# Substitutions in a nanobody against NADH-quinone reductase subunit B

The target is Na(+)-translocating NADH-quinone reductase subunit B from an unclassified Marinobacterium, possibly a single domain of it: MKVTIDQLQSQRPKIHELRLKSFECEHYLVQVTTDQGESLVYADNGKPALFRSQLAAKFPFKGLEVARATLEHQSTYNEMIGLDVGSVEPLVVDISLPDADLS

The starting nanobody, numbered sequentially along its chain, is: DVQLVESGGGSVQAGGSLRLSCAASGKDILVLAMGWFRQAPGKEREGVAAGLFLTDRTYYADSVKGRFTVSLDNAENTVYLQMNSLKPEDTALYYCAALVLRTSSRVRLSDEYYWGQGTQVTVSS

Predicted complex (target, then binder):
């Protein structure tokens, strides 16, 4: 599904997981898991929200109820940009919650 | 479902040019990257070039740098490969590949590779 930052901030659903999807050096997409399922976060201009740091990616979610935050390294995406294509499971690790960051 | 449609292959003399295209179609998809791969008879499949839709960055195998140019049309989910200064060793079956995130699921997101059937490029001396 798709969800905008404005929708999340206005509706304030419980976010069971905020997942930062890392691709290339220093680029992030954001996935949220709510009771409605998994959604890719879009900017209000209708394009996927794209961030240049983990801190930037978390910032819009400060003040929302976030139960878990994770970082996913997209090895499949990196394989495409390296011109190698194979089946490699993504690495997912826990990271600090948005409200735990000082910025 | 997601389908990739390749076109533009054919036969050309050495030194000639060809332009390949590949369009990804499907409901509620986000194309993250598209690329070109090739396989000559008796050889392993190899990467040729790729483009990233979110950043517009492009990548090339050393053997084609300076001769091939990849370009993207984000609005049409399409990748092009302009092949100039073709050599007989460029003869191969050329495959389009796409990394696609499907956004229509009500339960989960998934990103998967999709492959075209291939288009033949033949370069005669």
């Amino acid at each position: 599904m798709k969800v905008t930052i404005d929708q999340l901030q206005s509706q304030r659903p419980k976010i069971h997981e905020l997942r930062l999807k890392s691709f290339e050096c220093e680029h992030y997409l954001v996935q949220v898991t709510t009771d409605q399922g998994e959604s890719l976060v879009y900017a209000d201009n209708g394009k996927p929200a794209l961030f240049r740091s983990q801190l930037a990616a978390k910032f819009p979610f400060k003040g929302l109820e976030v139960a878990r935050a994770t970082l996913e390294h997209q090895s499949t995406y990196n394989e495409m940009i390296g011109l190698d294509v194979g089946s490699v499971e993504p690495l997912v690790v826990d990271i600090s919650l948005p409200d735990a960051d000082l910025s | 479902d997601v389908q990739l449609v390749e076109s533009g292959g054919g036969s050309v003399q050495a030194g000639g040019s060809l332009r390949l295209s590949c369009a990804a179609s499907g409901k509620d998809i986000l194309v993250l990257a598209m690329g070109w791969f090739r396989q000559a008879p008796g050889k392993e499949r190899e990467g040729v070039a790729a483009g990233l839709f979110l950043t517009d960055r492009t990548y090339y195998a050393d053997s084609v740098k300076g001769r091939f140019t990849v370009s993207l049309d984000n609005a049409e989910n399409t990748v092009y490969l302009q092949m100039n200064s073709l050599k007989p060793e460029d003869t191969a079956l050329y495959y389009c590949a796409a990394l696609v995130l499907r956004t229509s699921s009500r339960v989960r997101l998934s990103d998967e590779y999709y492959w075209g059937q291939g288009t033949q490029v033949t370069v005669s001396s």

All structures and binding effects here are computed, not measured.

## CDR3 beside the target's helical patch

The binder's Tyr113 lies against the target's Thr76, Met80 and Val85, and hydrogen-bonds to the backbone of Thr76 and Met80. Would you expect Y113D to loosen the binder's hold? Yes, the predicted hold loosens, and the model cannot place the complex reliably. A short, charged side chain probably suits this largely nonpolar patch poorly. The starting design remains the incumbent, the best so far.

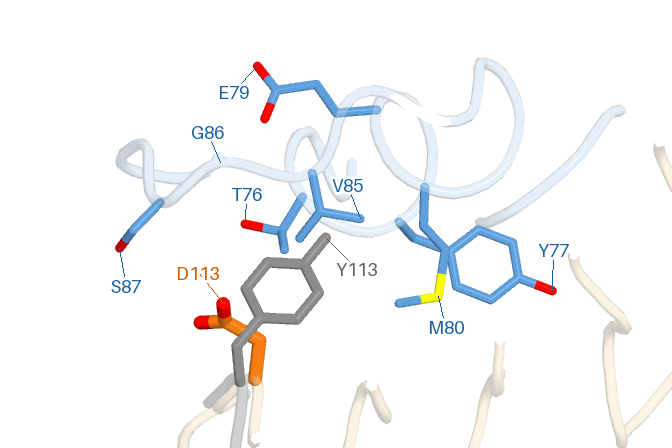
Y113D near the target's Thr76, Met80 and Val85, with the old side chain gray, the new one orange and target residues blue. These views use one predicted model apiece and draw its polar contacts as dashes; the discussion ignores those that don't recur across predictions.

The binder's Arg106 only grazes the target's Met1. Does R106T together with Y113D make a better binder than the incumbent? No, a poorer one is predicted, again with an uncertain pose. Asp113 could account for this alone, so we learn little about Thr106.

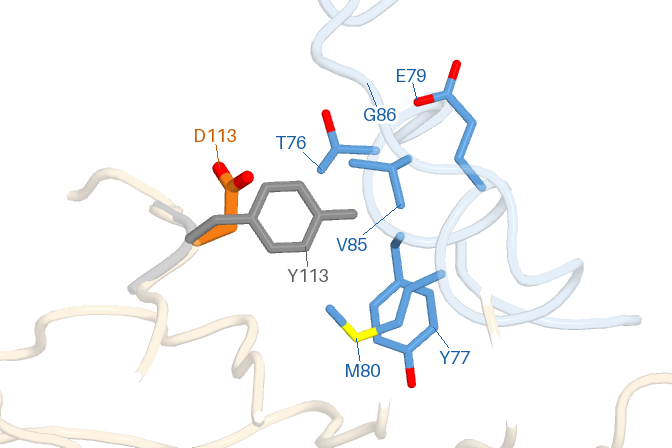
Y113D among the target's Thr76, Tyr77, Met80 and Val85.

## CDR2 and its neighbors at Glu24 and Met80

The binder's Thr55 hydrogen-bonds to the target's Glu24 and touches His27. How does predicted affinity change with T55I? It rises, and this becomes the incumbent. Ile55 gives up the hydrogen bond but keeps both neighbors and reaches Phe23, while the binder's Ala33 settles against Met80. Covering an aromatic ring seems worth more here than the polar bond.

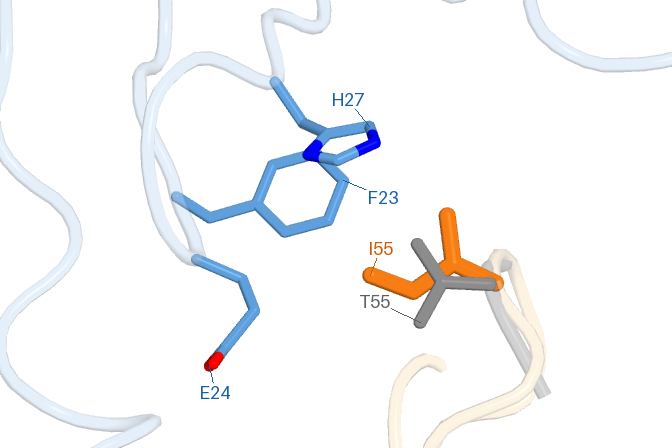
T55I beside the target's Phe23, Glu24 and His27.

Tyr113 now rests on the target's Thr76, Glu79 and Met80, with its backbone hydrogen bonds intact. Is Y113L neutral for binding? Yes, it is predicted to be about neutral, and the incumbent stays. Leu113 touches only Val85, and the binder's Ala33 and Arg108 lose their contacts. Since leucine is tolerated and aspartate is not, nonpolar bulk probably matters more than those bonds.

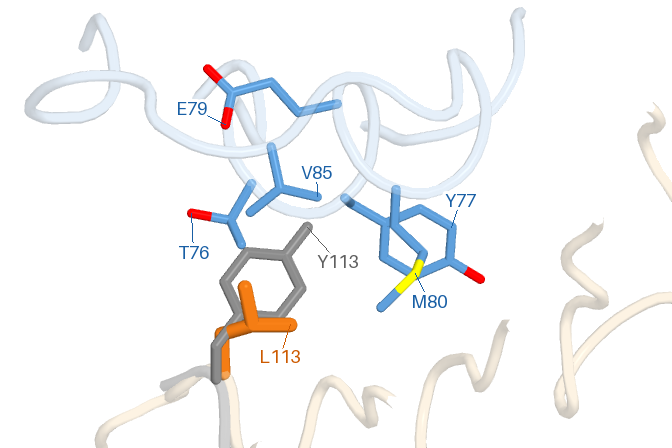
Y113L near the target's Thr76, Glu79, Met80 and Val85.

The binder's Tyr59 hydrogen-bonds to Glu24 and leans on Ile81, while its Ala97 hardly reaches Met80. Would you expect Y59R with A97L to loosen the hold? No, the modelled hold tightens, and both are carried forward. Arg59 forms a salt bridge with Glu24 and keeps Ile81. Leu97 covers Met80 and Val85, though the binder's Phe37 loses Met80. Charge pairing and fuller packing are both plausible causes, and this trial cannot separate them.

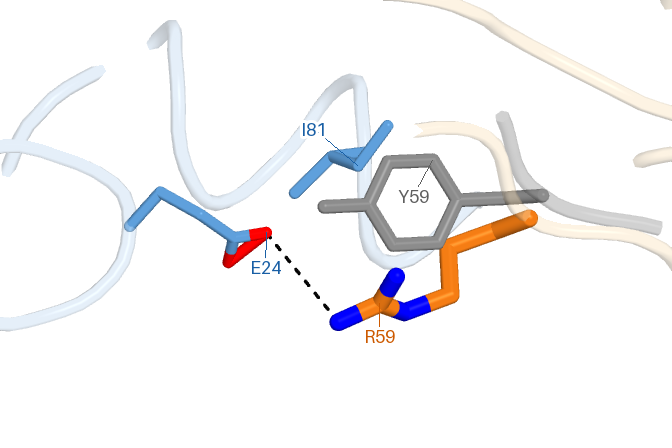
Y59R with the target's Glu24 and Ile81.

## The loops along the target's strands

The binder's Leu101 sits against Leu40, and its Arg108 brushes Glu38. Is the L101V and R108K version a better binder? No, it is predicted to be on par, so neither is kept. Val101 has no lasting contact, while Lys108 lies against Glu38. The effects may be small, or they may cancel.

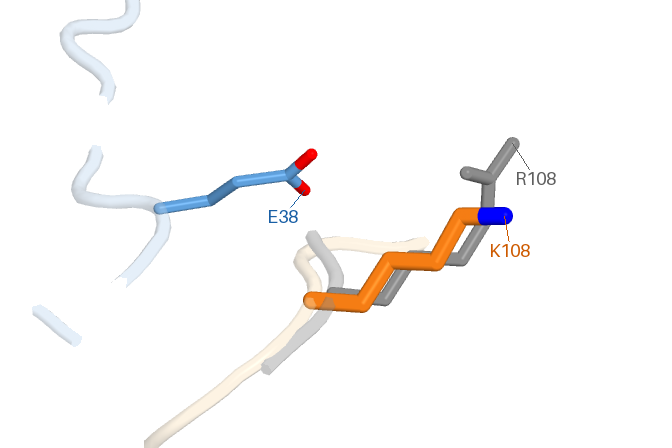
R108K beside the target's Glu38.

The binder's Arg102 makes no persistent contact with the target. What does R102P do to predicted affinity? It holds steady, and the incumbent stands. Pro102 also stays clear of the target, and the loop apparently tolerates its rigid ring.

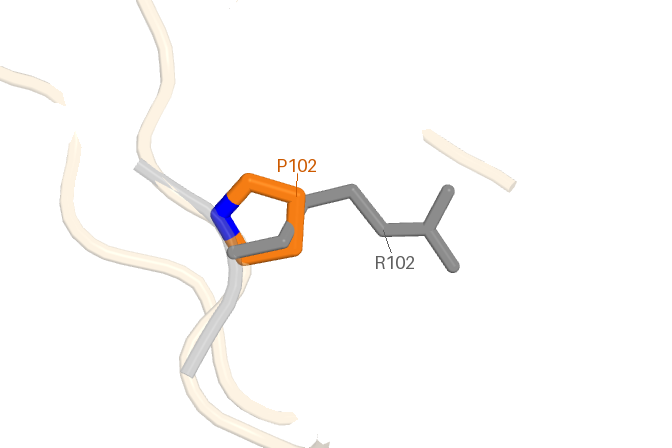
R102P, with no target residue near enough to draw.

The binder's Ala33 touches Met80, and its Leu54 touches Leu29. Is A33N with L54I a neutral change? No, it is predicted to be strongly detrimental. Asn33 still meets Met80, but Ile54 shifts to Leu50, and the binder's Ile55, Leu99 and Thr103 lose Phe23, Thr76 and Lys2, respectively. A polar amide against methionine could be responsible, as could the altered branching at 54.

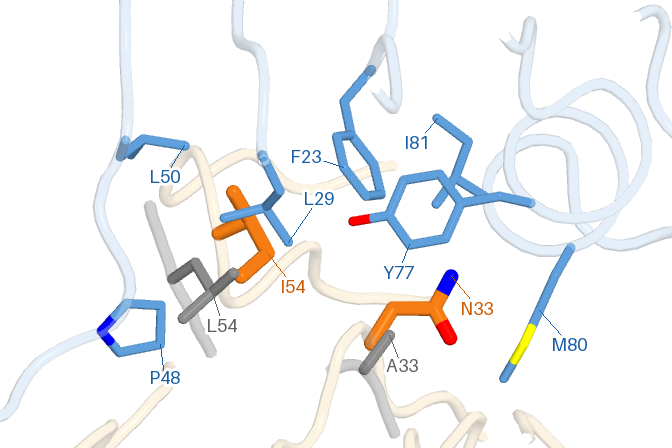
L54I and A33N among the target's Phe23, Leu29, Leu50 and Met80.

In the incumbent, the binder's Val107 has only a glancing contact with Glu38. Would you expect V107L to loosen the hold? No, it is predicted to tighten it, giving a new incumbent. Leu107 makes a backbone-to-backbone hydrogen bond with Glu38, as valine did in the starting design. Elsewhere, the binder's Leu54 gains Pro48 and its Thr103 loses Lys2. Leucine may help by letting the loop sit better against the strand.

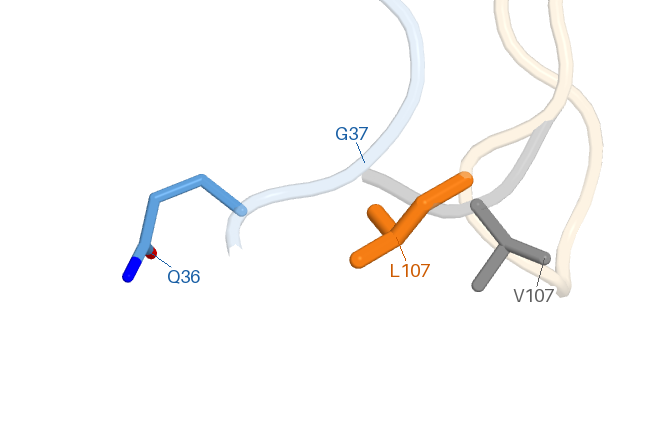
V107L near the target's Gln36 and Gly37.

Leu54 now spans the target's Leu29 and Pro48, and Leu97 spans Met80 and Val85. Does L54V with L97V make a better binder? No, the prediction is for a poorer one. Val54 moves to Phe23 and Leu50, Val97 keeps only Met80, and the binder's Asp111 loses its hydrogen bond to Gln74. Shorter reach at either position could explain the drop.

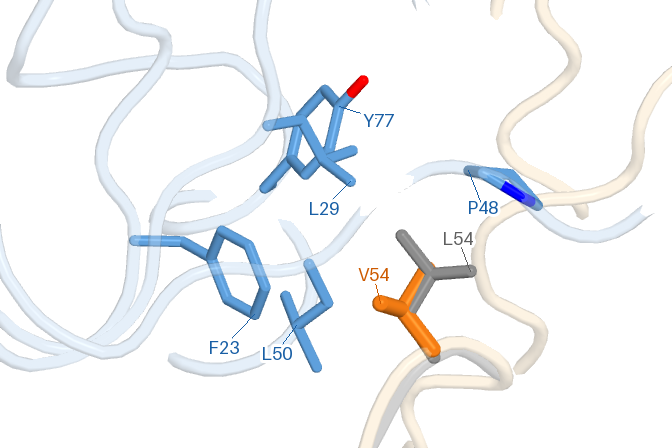
L54V among the target's Phe23, Leu29, Pro48 and Leu50.

The binder's Gly35 is scarcely in touch with Met80, and Leu101 rests on Leu40. How does predicted affinity respond to G35S with L101F? It falls steeply. Ser35 meets Met80, Phe101 adds Lys21, and other contacts appear too. But the binder's Leu32 loses both its packing and its backbone hydrogen bond with Tyr77, and its Leu52 loses Ile81. Added bulk at either site may unseat the binder from the helical patch.

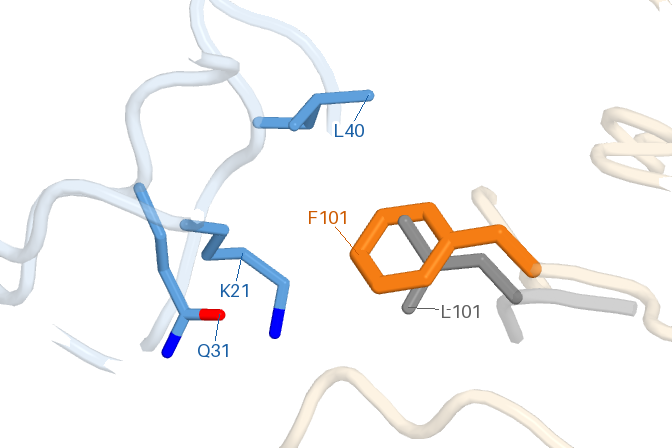
L101F beside the target's Lys21, Gln31 and Leu40.

## Side-chain shape across the three loops

The binder's Ile55 contacts Phe23, Glu24 and His27. Its Arg59 now lies on Ile81 and Leu83, without the earlier salt bridge. Is it neutral to restore the original residues with I55T and R59Y? No, the computed penalty is large. Thr55 regains its hydrogen bond to Glu24 but loses Phe23, and Tyr59 keeps only Ile81. This fits the earlier advantage of isoleucine, although the share due to position 59 remains unknown.

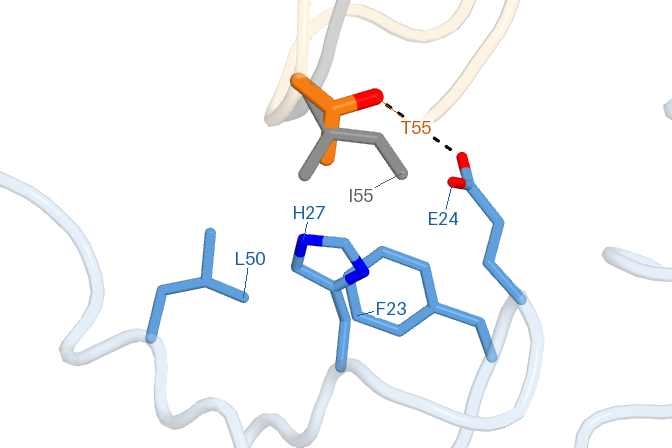
I55T with the target's Phe23, Glu24 and His27.

Leu107 is joined to the target's Glu38 through a backbone hydrogen bond. Would you expect L107I to loosen the hold? Yes, the predicted hold loosens. The bond survives, and the binder's Asp111 even moves away from the like-charged Glu72, so the contacts do not explain the loss. Isoleucine and valine both branch next to the backbone, which may suit this loop less well than leucine's shape.

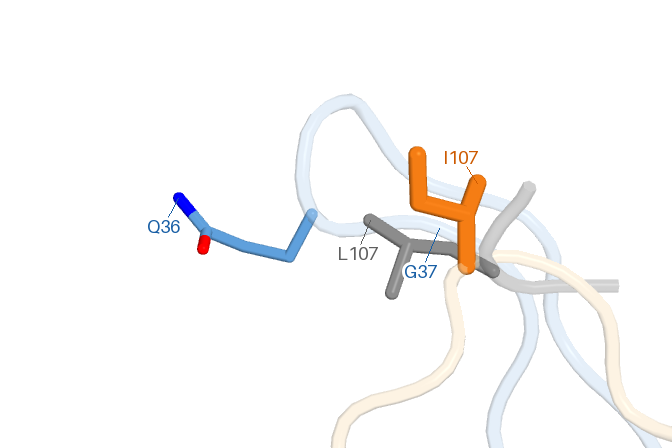
L107I near the target's Gln36 and Gly37.

The binder's Leu30 rests on Pro48, and its Asp111 hydrogen-bonds to Gln74 close to Glu72. Is the L30A and D111E version a better binder? No, it is predicted to be far poorer. Glu111 adds a salt bridge with Lys21 and a hydrogen bond to Thr76, yet remains near Glu72. Ala30 leaves Pro48 and just skims Tyr42. The lost packing may outweigh the polar gains, but neither substitution is tested alone.

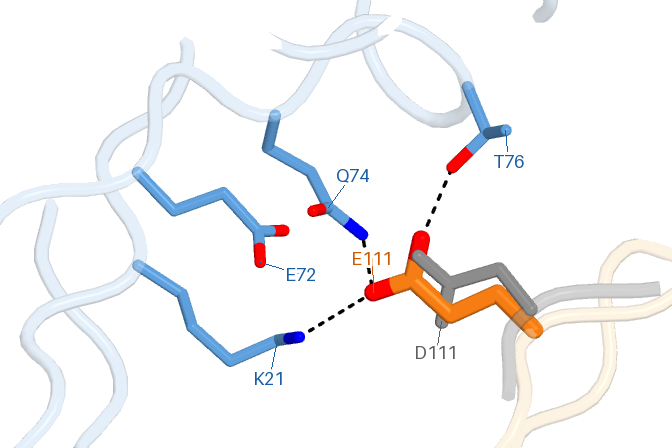
D111E among the target's Lys21, Glu72, Gln74 and Thr76.

The binder's Ala50 sits at the fringe of Met80, Ile81 and Leu83, while Ile55 covers Phe23, Glu24 and His27. What happens to predicted affinity with A50L and I55L? It falls. Leu50 now presses on its neighbors, Leu55 keeps isoleucine's partners, and the binder's Leu99 gains Met80. However, the binder's Leu32 loses its hydrogen bond to Tyr77, Leu52 loses Tyr77 as well, and Leu54 loses Pro48. Crowding at 50 is one possible cause, and the new shape at 55 is another.

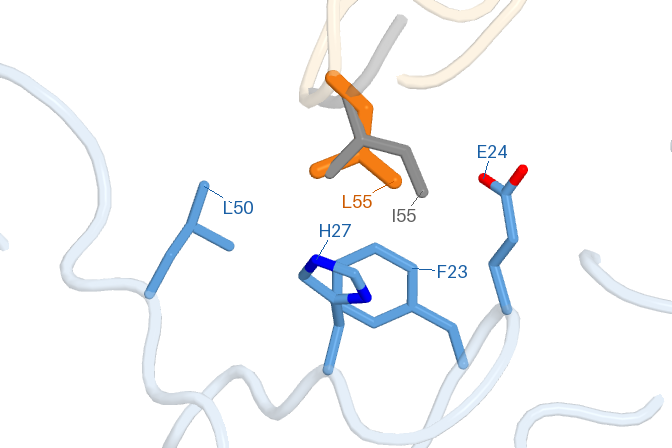
I55L beside the target's Phe23, Glu24 and His27.

Leu30 has the target's Pro48 as its partner. Is L30F neutral? No, it is detrimental in the prediction. Phe30 still lies on Pro48, so the contacts offer no explanation beyond showing that the larger ring finds no new partner.

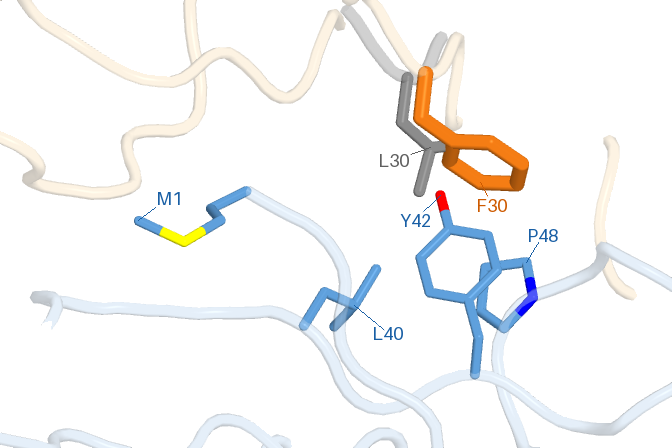
L30F near the target's Leu40, Tyr42 and Pro48.

Leu54 fits against the target's Leu29 and Pro48. Would you expect L54Y to loosen the hold? Yes, the modelled hold loosens greatly. Tyr54 keeps Pro48 but loses Leu29, and neighboring Ile55 loses Glu24. Isoleucine and valine also missed Leu29, suggesting that leucine's particular shape suits this site.

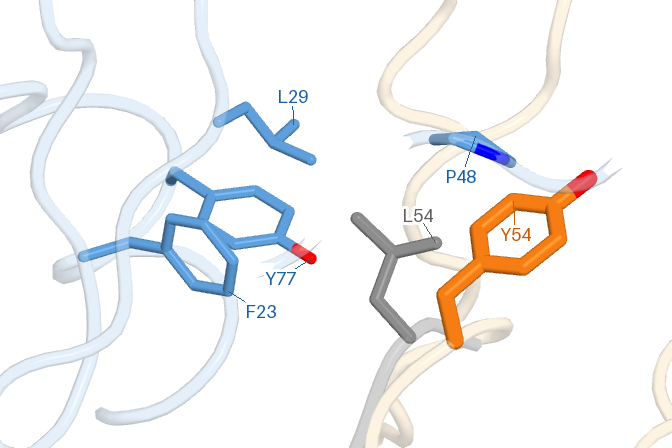
L54Y among the target's Phe23, Leu29, Pro48 and Tyr77.

The binder's Met34 has only marginal contact with Met80. Does M34V make a better binder? No, a far poorer one is predicted. Val34 is equally marginal, while the binder's Leu54 loses Pro48. Position 34 usually points into a nanobody's core, so shrinking it may disturb the support beneath the loops.

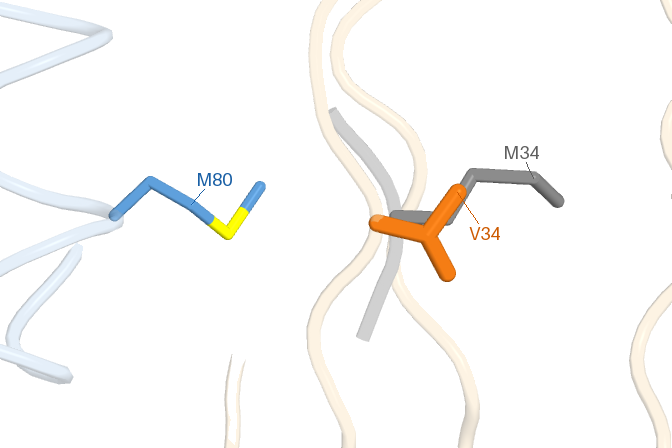
M34V near the target's Met80.

## What the target wants from a binder

The best design carries T55I, Y59R, A97L and V107L. It is predicted to bind far better than the starting design, with moderate confidence in the modelled interface.

Its sequence is: DVQLVESGGGSVQAGGSLRLSCAASGKDILVLAMGWFRQAPGKEREGVAAGLFLIDRTRYADSVKGRFTVSLDNAENTVYLQMNSLKPEDTALYYCLALVLRTSSRLRLSDEYYWGQGTQVTVSS

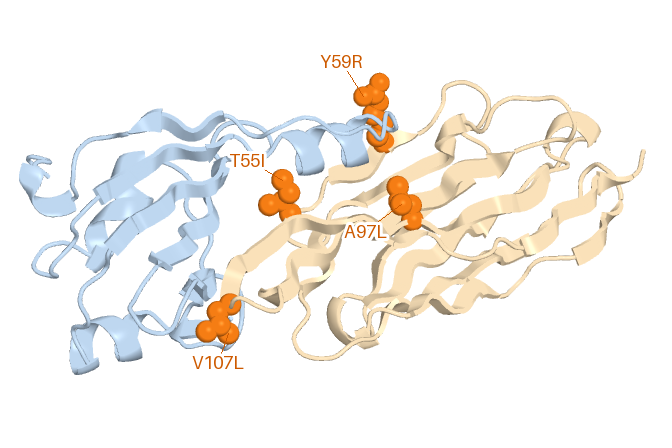
The final complex, with the target pale blue, the binder pale orange and the side chains that differ from the start as orange spheres.

The predictions favor nonpolar cover over the target's Tyr77, Met80, Ile81, Leu83 and Val85. The binder supplies it through Leu32, Ala33, Phe37, Leu52, Leu97, Leu99 and the long side chain of Arg59, with tyrosine or leucine at 113. Arg59 and Leu97 are supported only as a pair.

Nearby, they favor isoleucine at 55 against the target's Phe23, leucine at 54 against Leu29 and Pro48, and leucine at 30 against Pro48. The binder's Arg57 pairs with Glu24. Along the target's strand from Glu38 to Leu40, Leu107 and Leu109 hold on through backbone hydrogen bonds, with Leu109 adding packing.

The predictions argue against aspartate at 113, aromatic rings at 30 or 54, valine or isoleucine at 107, and valine at 34. They also caution against extra contacts that come at the expense of existing ones at Tyr77 or Pro48.